# Side-chain substitutions in a minibinder against toxin RelE

This site on RelE, a toxin from Bacteroidota, mixes two kinds of chemistry. Nonpolar and aromatic side chains lie along helices and a neighbouring strand, interspersed with lysines and glutamates. A binder has to cover the greasy parts while leaving the charges either water or a suitable partner.

All structures and binding outcomes here were computed predictions, and none was measured.

Target sequence: MENKIVYSAIFIKKAKIYKKKYHSLVEELYELESKLLENPAQGNDLGSGLFKIRLAIKSKGKGKSGGFRIITYLVSTSIDGIVINMLTLYDKSEESSIDKKELQKIINAL

Starting minibinder, 78 residues: DELEKLIAHLIEALADDKQLGGALKEEAKGVRRPSDLKNVVRKAQRVFAASGRDSARLAFRLERFEALAEILIDDNEQ

Computed backbone of the complex, before any changes:
Amino acid sequence: MENKIVYSAIFIKKAKIYKKKYHSLVEELYELESKLLENPAQGNDLGSGLFKIRLAIKSKGKGKSGGFRIITYLVSTSIDGIVINMLTLYDKSEESSIDKKELQKIINAL
Amino acid sequence: DELEKLIAHLIEALADDKQLGGALKEEAKGVRRPSDLKNVVRKAQRVFAASGRDSARLAFRLERFEALAEILIDDNEQ
Repeated sequence: MENKIVYSAIFIKKAKIYKKKYHSLVEELYELESKLLENPAQGNDLGSGLFKIRLAIKSKGKGKSGGFRIITYLVSTSIDGIVINMLTLYDKSEESSIDKKELQKIINAL
Repeated sequence: DELEKLIAHLIEALADDKQLGGALKEEAKGVRRPSDLKNVVRKAQRVFAASGRDSARLAFRLERFEALAEILIDDNEQ
């Protein structure tokens, strides 16, 4: 069976805000989806199924960008492969990091 | 523009379902602004339900498109 991508409500809410600043965000997300569906374990492994992906945003006006981050949460299923939860995202210039306690709150609200 | 690219991606992603792909191509011809994507999503959901197919694969693809469309749609415009 194939891998699947699901977006959290928090991800969608934050992405709508960032979309106003970074016009190419949805296209960048679509391109990332293709990579994740083929290989779910993209980015830095944070443990417990969590990964941190650096995403370059073409529409940022600061050269190659200051760094945008997407957090995914991978859940294996016995019958359908891996569900890739697009858990949250942030601009590193505005947030230095997101701790695991915050991430666990988002996971629990799934 | 991002709207046109998203529509093309949706049609491509669902093209291996002939009924759903055809219906979406016709609905997409009427899209002029991001808020019109709601009509495309509604049409896709109706065609999928009417087909009698119980495909988790297609349901996840539709949910994924719904999320990207929601991100693209500007709540404060138009």

The binder faced the target with helices 1 and 4. Each step made substitutions in the parent sequence, the best design up to that point, and was compared with it.

(1) E2D shortened the binder's Glu2, in helix 1, which formed a salt bridge with target Lys19 and rested against Ser24. It probably made no difference to predicted binding, and the parent sequence stayed. Asp2 only grazed target His23, suggesting that the bridge was worth little.

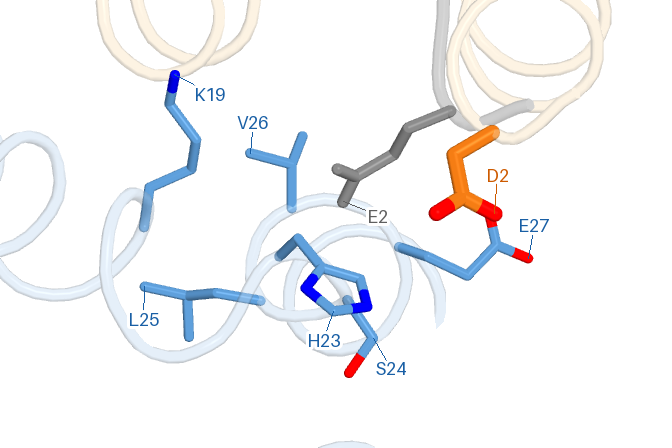
E2D, with the old side chain gray, the new one orange and target residues, including Lys19 and Ser24, blue. Throughout, dashed lines are the polar contacts of just the one model drawn; the text goes by what most predictions agree on, which may be fewer bonds.

(2) H9M, F60W and I73E came together. His9, in helix 1, touched target Tyr30, and Phe60, in helix 4, covered target Lys4 and Val6. The loop residue Ile73 had no steady partner. The variant behaved in the model as a binder equivalent to the parent sequence and was set aside. Trp60 kept the same neighbours, while Met9 and Glu73 merely brushed the target, so the larger ring apparently added little.

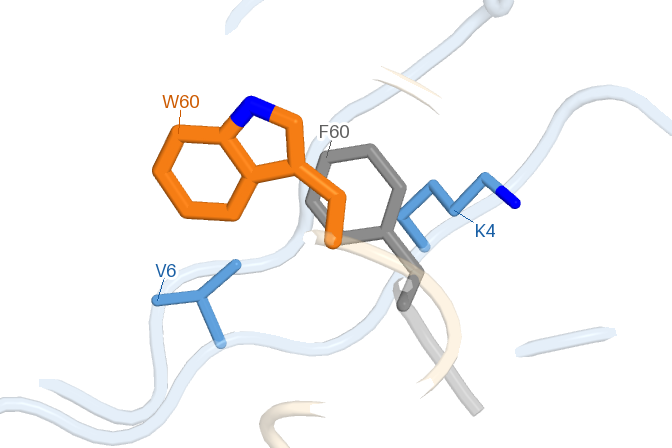
F60W beside target Lys4 and Val6.

(3) E2N put a neutral amide in place of the glutamate that met target Lys19 and Ser24. With it applied, predicted binding was maintained, and the parent sequence stood. Asn2 skimmed target His23 and Glu27, and binder Arg57 gained a salt bridge to the target's Glu2. The Lys19 bridge again looked dispensable.

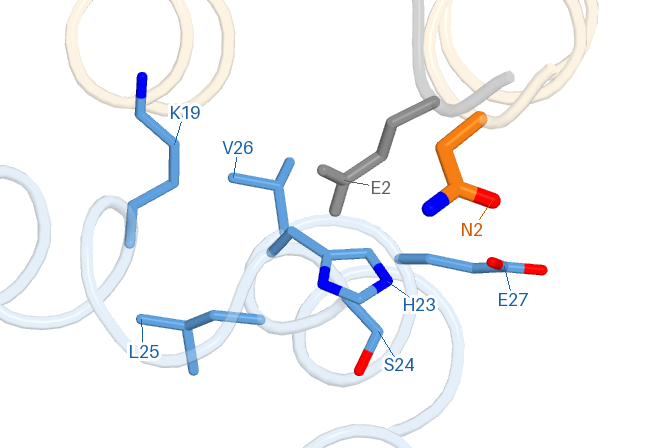
E2N near target Lys19, His23 and Glu27.

(4) K5R, A67S and E70W changed both contact helices. Lys5 had grazed target Glu27, Ala67 touched target Tyr7 and Ile12, and Glu70 met Ile12 and paired with target Lys16. The set probably left predicted binding unchanged and was not kept. Arg5 remained marginal, Ser67 retained only Tyr7, and Trp70 made a backbone hydrogen bond to Lys16. The Arg57 bridge appeared again, perhaps offsetting the lost charge pair.

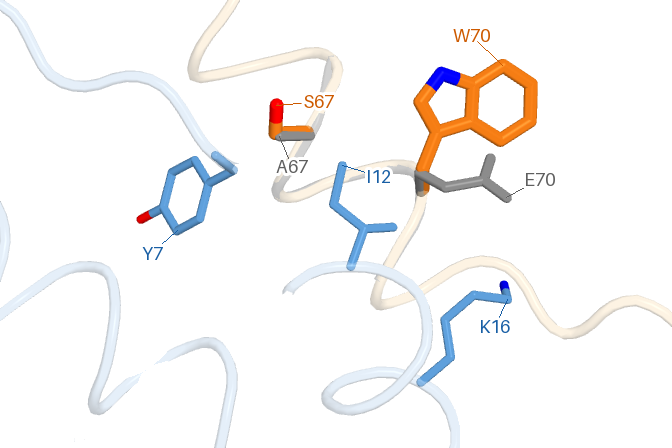
E70W and A67S with target Tyr7, Ile12 and Lys16.

(5) H9Y enlarged the ring lying against target Tyr30. The variant was modelled as a binder on a par with the parent sequence, which was retained. Tyr9 reached target Glu27 as well as Tyr30, but binder Leu68 lost target Tyr7, possibly an even trade.

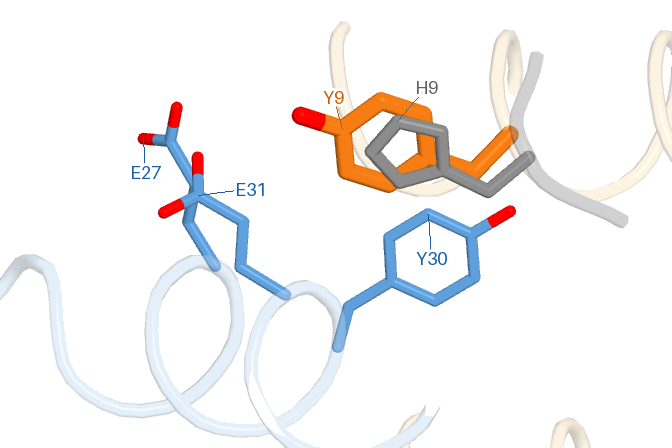
H9Y beside target Glu27 and Tyr30.

(6) F60E, A67L, E70L and I71E reworked helix 4. The first three positions spanned target Lys4, Val6, Tyr7, Ile12 and Lys16, while Ile71 nestled among target Ile12, Ala15 and Val26. With these applied, predicted binding was greatly reduced, and the variant was dropped. It could not be placed reliably on the target. A charge in Ile71's nonpolar surroundings was a plausible cause, though it was not tested alone.

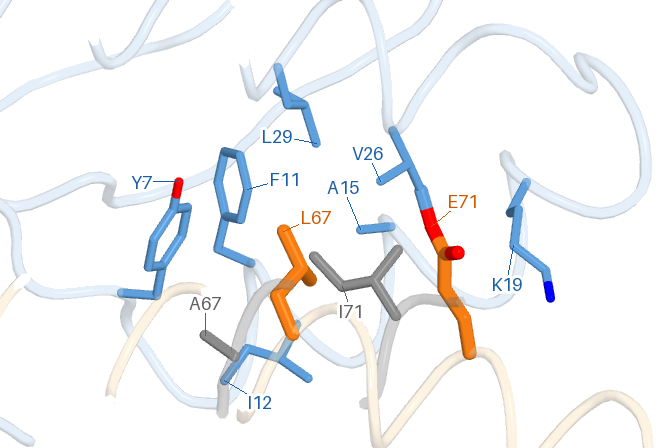
I71E and A67L among target Tyr7, Ile12, Ala15 and Val26.

(7) L72V trimmed a helix 4 leucine that leaned on target Val26. It probably had no effect on predicted binding, so Leu72 stayed. Val72 still reached Val26, suggesting that a smaller nonpolar group sufficed.

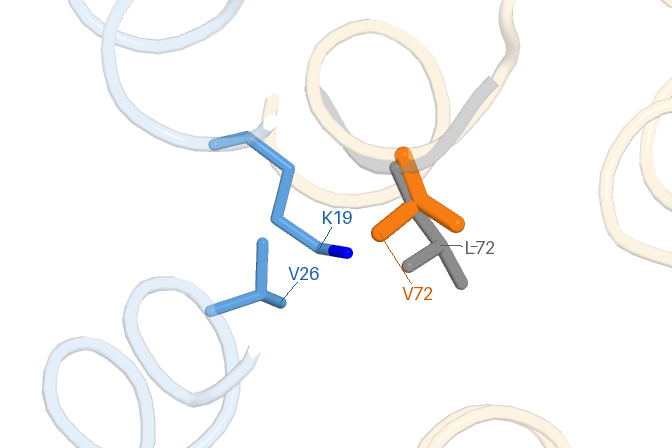
L72V near target Lys19 and Val26.

(8) R61Y, R64K, I71K and I73V came next. In helix 4, Arg61 had paired with target Glu2, and Arg64 lay on target Ile5 and paired with Glu33. Ile71 filled its nonpolar patch, and Ile73 had no regular contact. The variant behaved as a severely compromised binder in the prediction and was discarded. No dependable complex emerged. As in step 6, burying a charge at position 71 was one suspect among several.

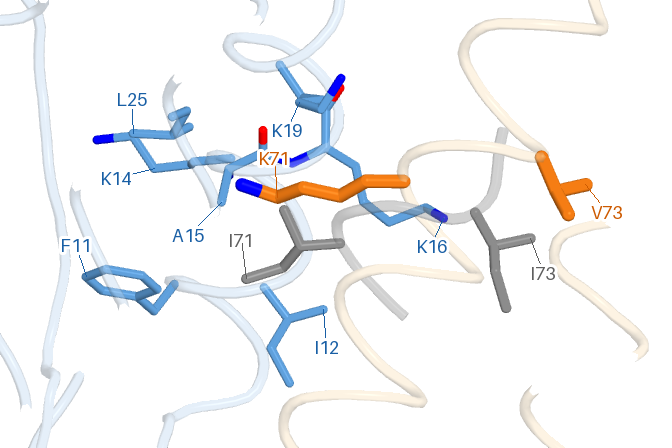
I71K and I73V, overlaid on the parent's pose, near target Ile12, Ala15 and Lys16.

(9) E2R, F60D, R61Y and R64V replaced the residues bridging to target Lys19, Glu2 and Glu33, along with the ring over target Lys4 and Val6. Together they probably impaired binding, by a large predicted margin, and were rejected. The binder's position became uncertain, leaving no contacts to explain the loss. Disturbing so many at once may have been too much.

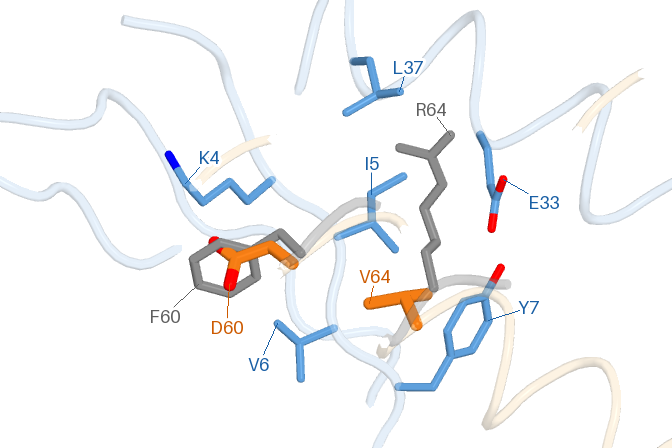
R64V and F60D, overlaid on the parent's pose, near target Lys4, Ile5 and Glu33.

(10) L68T altered the helix 4 leucine seated against target Tyr7, Leu29 and Tyr30. With it applied, predicted binding was reduced, and Leu68 was kept. The model found no convincing placement. Threonine is shorter, more polar and less suited to a helix, so it likely covered this hydrophobic cluster poorly.

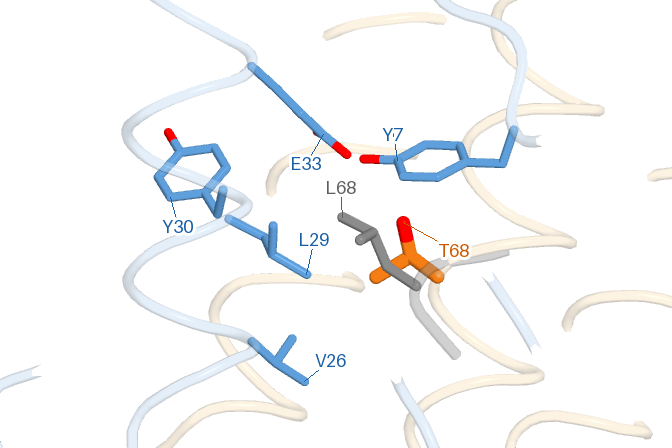
L68T among target Tyr7, Leu29 and Tyr30.

(11) F60N exchanged the ring over target Lys4 and Val6 for a small amide. The variant behaved as an improved binder in the model and became the parent sequence. Asn60 still touched Lys4 and hydrogen-bonded to the backbone of target Ile5, although binder Leu68 lost target Tyr7. An exposed strand offers polar backbone groups, which may have suited an amide better than phenylalanine or tryptophan.

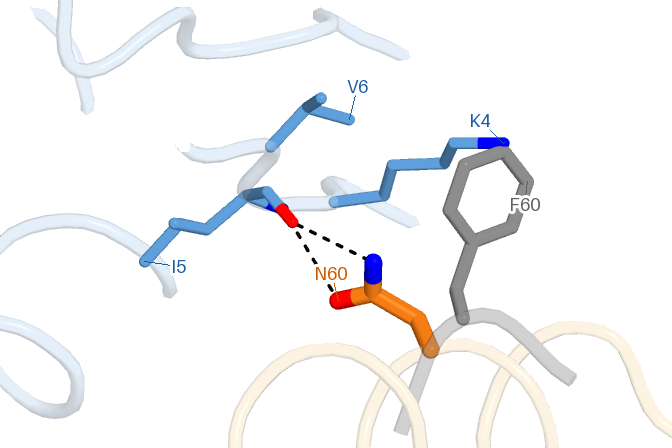
F60N beside target Lys4, Ile5 and Val6.

(12) A67L, L68N, E70F and L72D were applied to this parent. There Ala67 touched target Tyr7, Leu68 met target Val26, Leu29 and Tyr30, Glu70 engaged target Ile12 and Lys16, and Leu72 also touched Val26. With all four in place, predicted binding fell sharply, and none was carried forward. No trustworthy arrangement resulted. Making two hydrophobic contact residues polar was the likely cost, consistent with step 10.

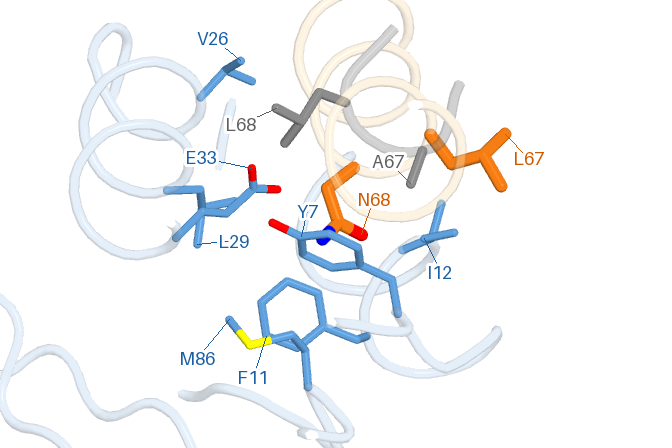
L68N and A67L, overlaid on the parent's pose, near target Tyr7, Val26 and Leu29.

(13) E2N, R64E and A67M were combined. Binder Glu2 had been hydrogen-bonding to the backbone of target Ser24 and Leu25, Arg64 met target Ile5 and Glu33, and Ala67 touched target Tyr7. The trio probably improved predicted binding and gave the next parent sequence. Asn2 bonded to the backbone of target His23, and Met67 lay on Tyr7. Glu64 bonded to the Ile5 backbone as Asn60 let go of it, but sat near the like charge of Glu33. Binder Arg61 gained target Asn3 and Leu37, and binder Glu63 paired with target Lys4. These additions may have outweighed the repulsion, but no single substitution could be credited.

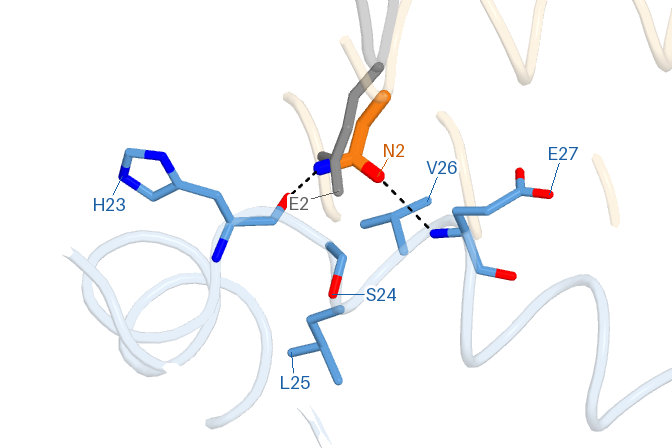
E2N near target His23, Ser24 and Leu25.

(14) N2E and E64R reverted the residues bonded to the backbone of target His23 and Ile5, while L24A and A28S changed helix 2 positions with no steady target contact. The variant was modelled as an improved binder and became the parent sequence. Binder Glu2 hydrogen-bonded to the backbone of target Val26 and Glu27, near the start of a helix, where free amide groups welcome a negative charge. Arg64 regained its bridge to target Glu33, and Met67 reached target Ile12. Better charge matching plausibly helped, though Ala24 and Ser28, still off the interface, could have acted indirectly.

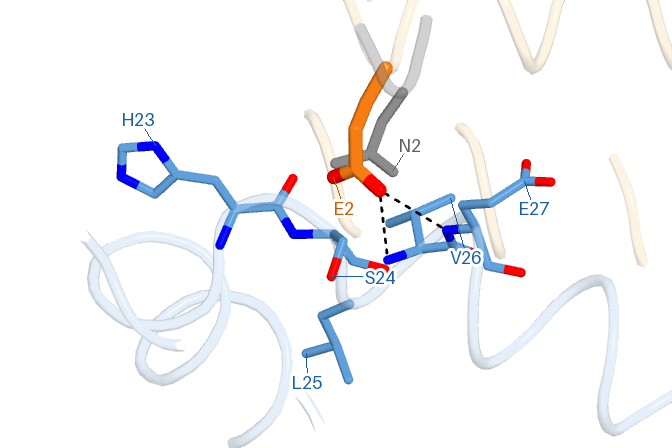
N2E beside target His23, Val26 and Glu27.

(15) E2A, K5M and I71M replaced that backbone-binding glutamate, the lysine grazing target Glu27, and the isoleucine on target Ile12, Ala15 and Val26. With these applied, predicted binding was maintained, and the parent sequence stayed. Ala2 touched Glu27, Met5 met Glu27 and target Tyr30, and Met71 additionally reached target Tyr7, Phe11 and Leu29. The wider packing perhaps balanced the hydrogen bonds lost from binder Glu2 and His9.

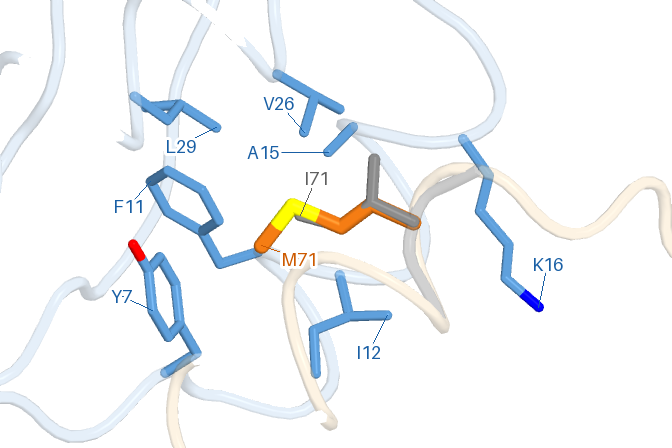
I71M among target Tyr7, Phe11, Ile12 and Leu29.

(16) E2I, R64L and E70D changed the residues bonded to the target's Val26 and Glu27 backbone, Glu33 and Lys16, respectively. They probably impaired predicted binding and were not adopted. Ile2 rested on Val26 and Glu27, and Leu64 on target Tyr30 and Glu33, while Asp70 scarcely reached Lys16. Losing the hydrogen bonds and both salt bridges together likely cost more than the packing returned.

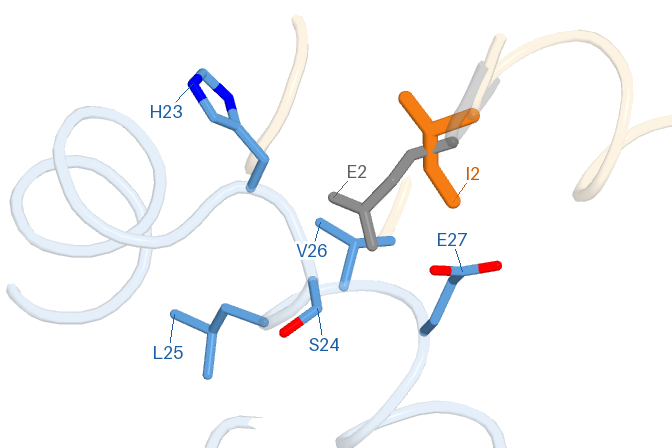
E2I beside target Val26 and Glu27.

(17) E2A, F65R, D75P and N76S were made together. Binder Glu2 had held the target backbone, and Phe65, in helix 4, touched target Tyr30. In the following loop, Asp75 paired with target Lys16 and Asn76 brushed target Lys20. The variant behaved as a heavily compromised binder in the model and was dropped. Ala2, Pro75 and Ser76 made no steady contact, though Arg65 kept Tyr30 and paired with target Glu33. Since E2A was tolerated in step 15, the other substitutions, or the combined losses, seemed the likelier cause.

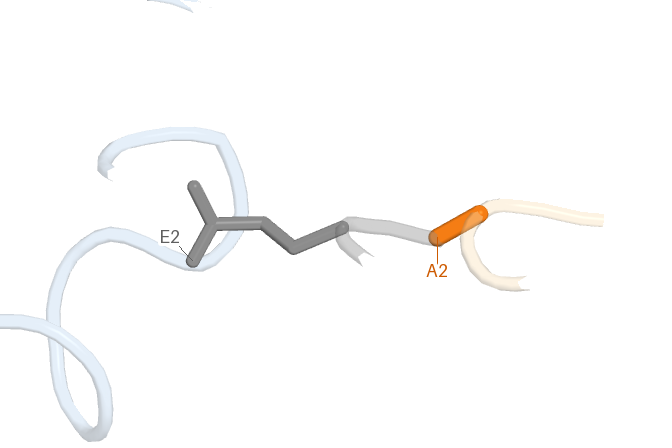
E2A, with the old binder overlaid on the new pose and no target residue close enough to draw.

The best design was the variant from step 14. It differed from the start by L24A, A28S, F60N and A67M and was predicted to bind far better, with a confidently modelled interface.

Final sequence: DELEKLIAHLIEALADDKQLGGAAKEESKGVRRPSDLKNVVRKAQRVFAASGRDSARLANRLERFEMLAEILIDDNEQ

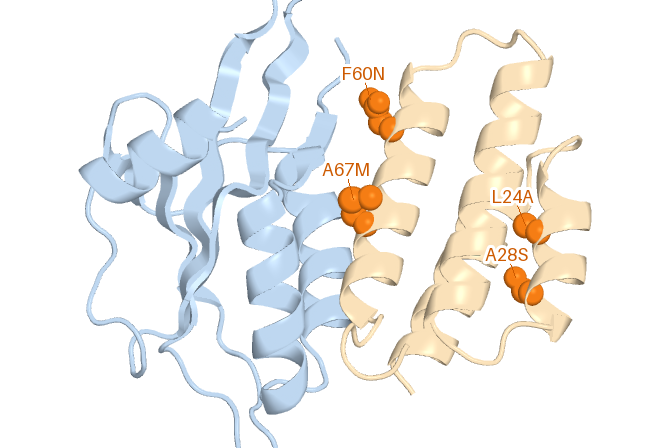
The final complex, with the target pale blue, the binder pale orange and side chains that differ from the start as orange spheres.

For this target, the predictions favoured a nonpolar centre on binder helix 4: Leu68 against target Val26, Leu29 and Tyr30, isoleucine or methionine at 71 against target Ile12 and Ala15, and leucine or valine at 72. Binder Phe65 and Met67 extended that surface, although neither was tested alone. Beside the target strand, a small neutral amide at 60 was preferred to an aromatic ring.

Around this centre, the favoured design set binder Glu2 against the backbone of target Val26 and Glu27, Arg64 by target Glu33, and Glu70 and Asp75 by target Lys16. Individual polar contacts could be traded, but variants that removed several together tended to fare worse. The predictions also argued against a polar residue at 68 and, on evidence from combined substitutions only, against either charge at 71.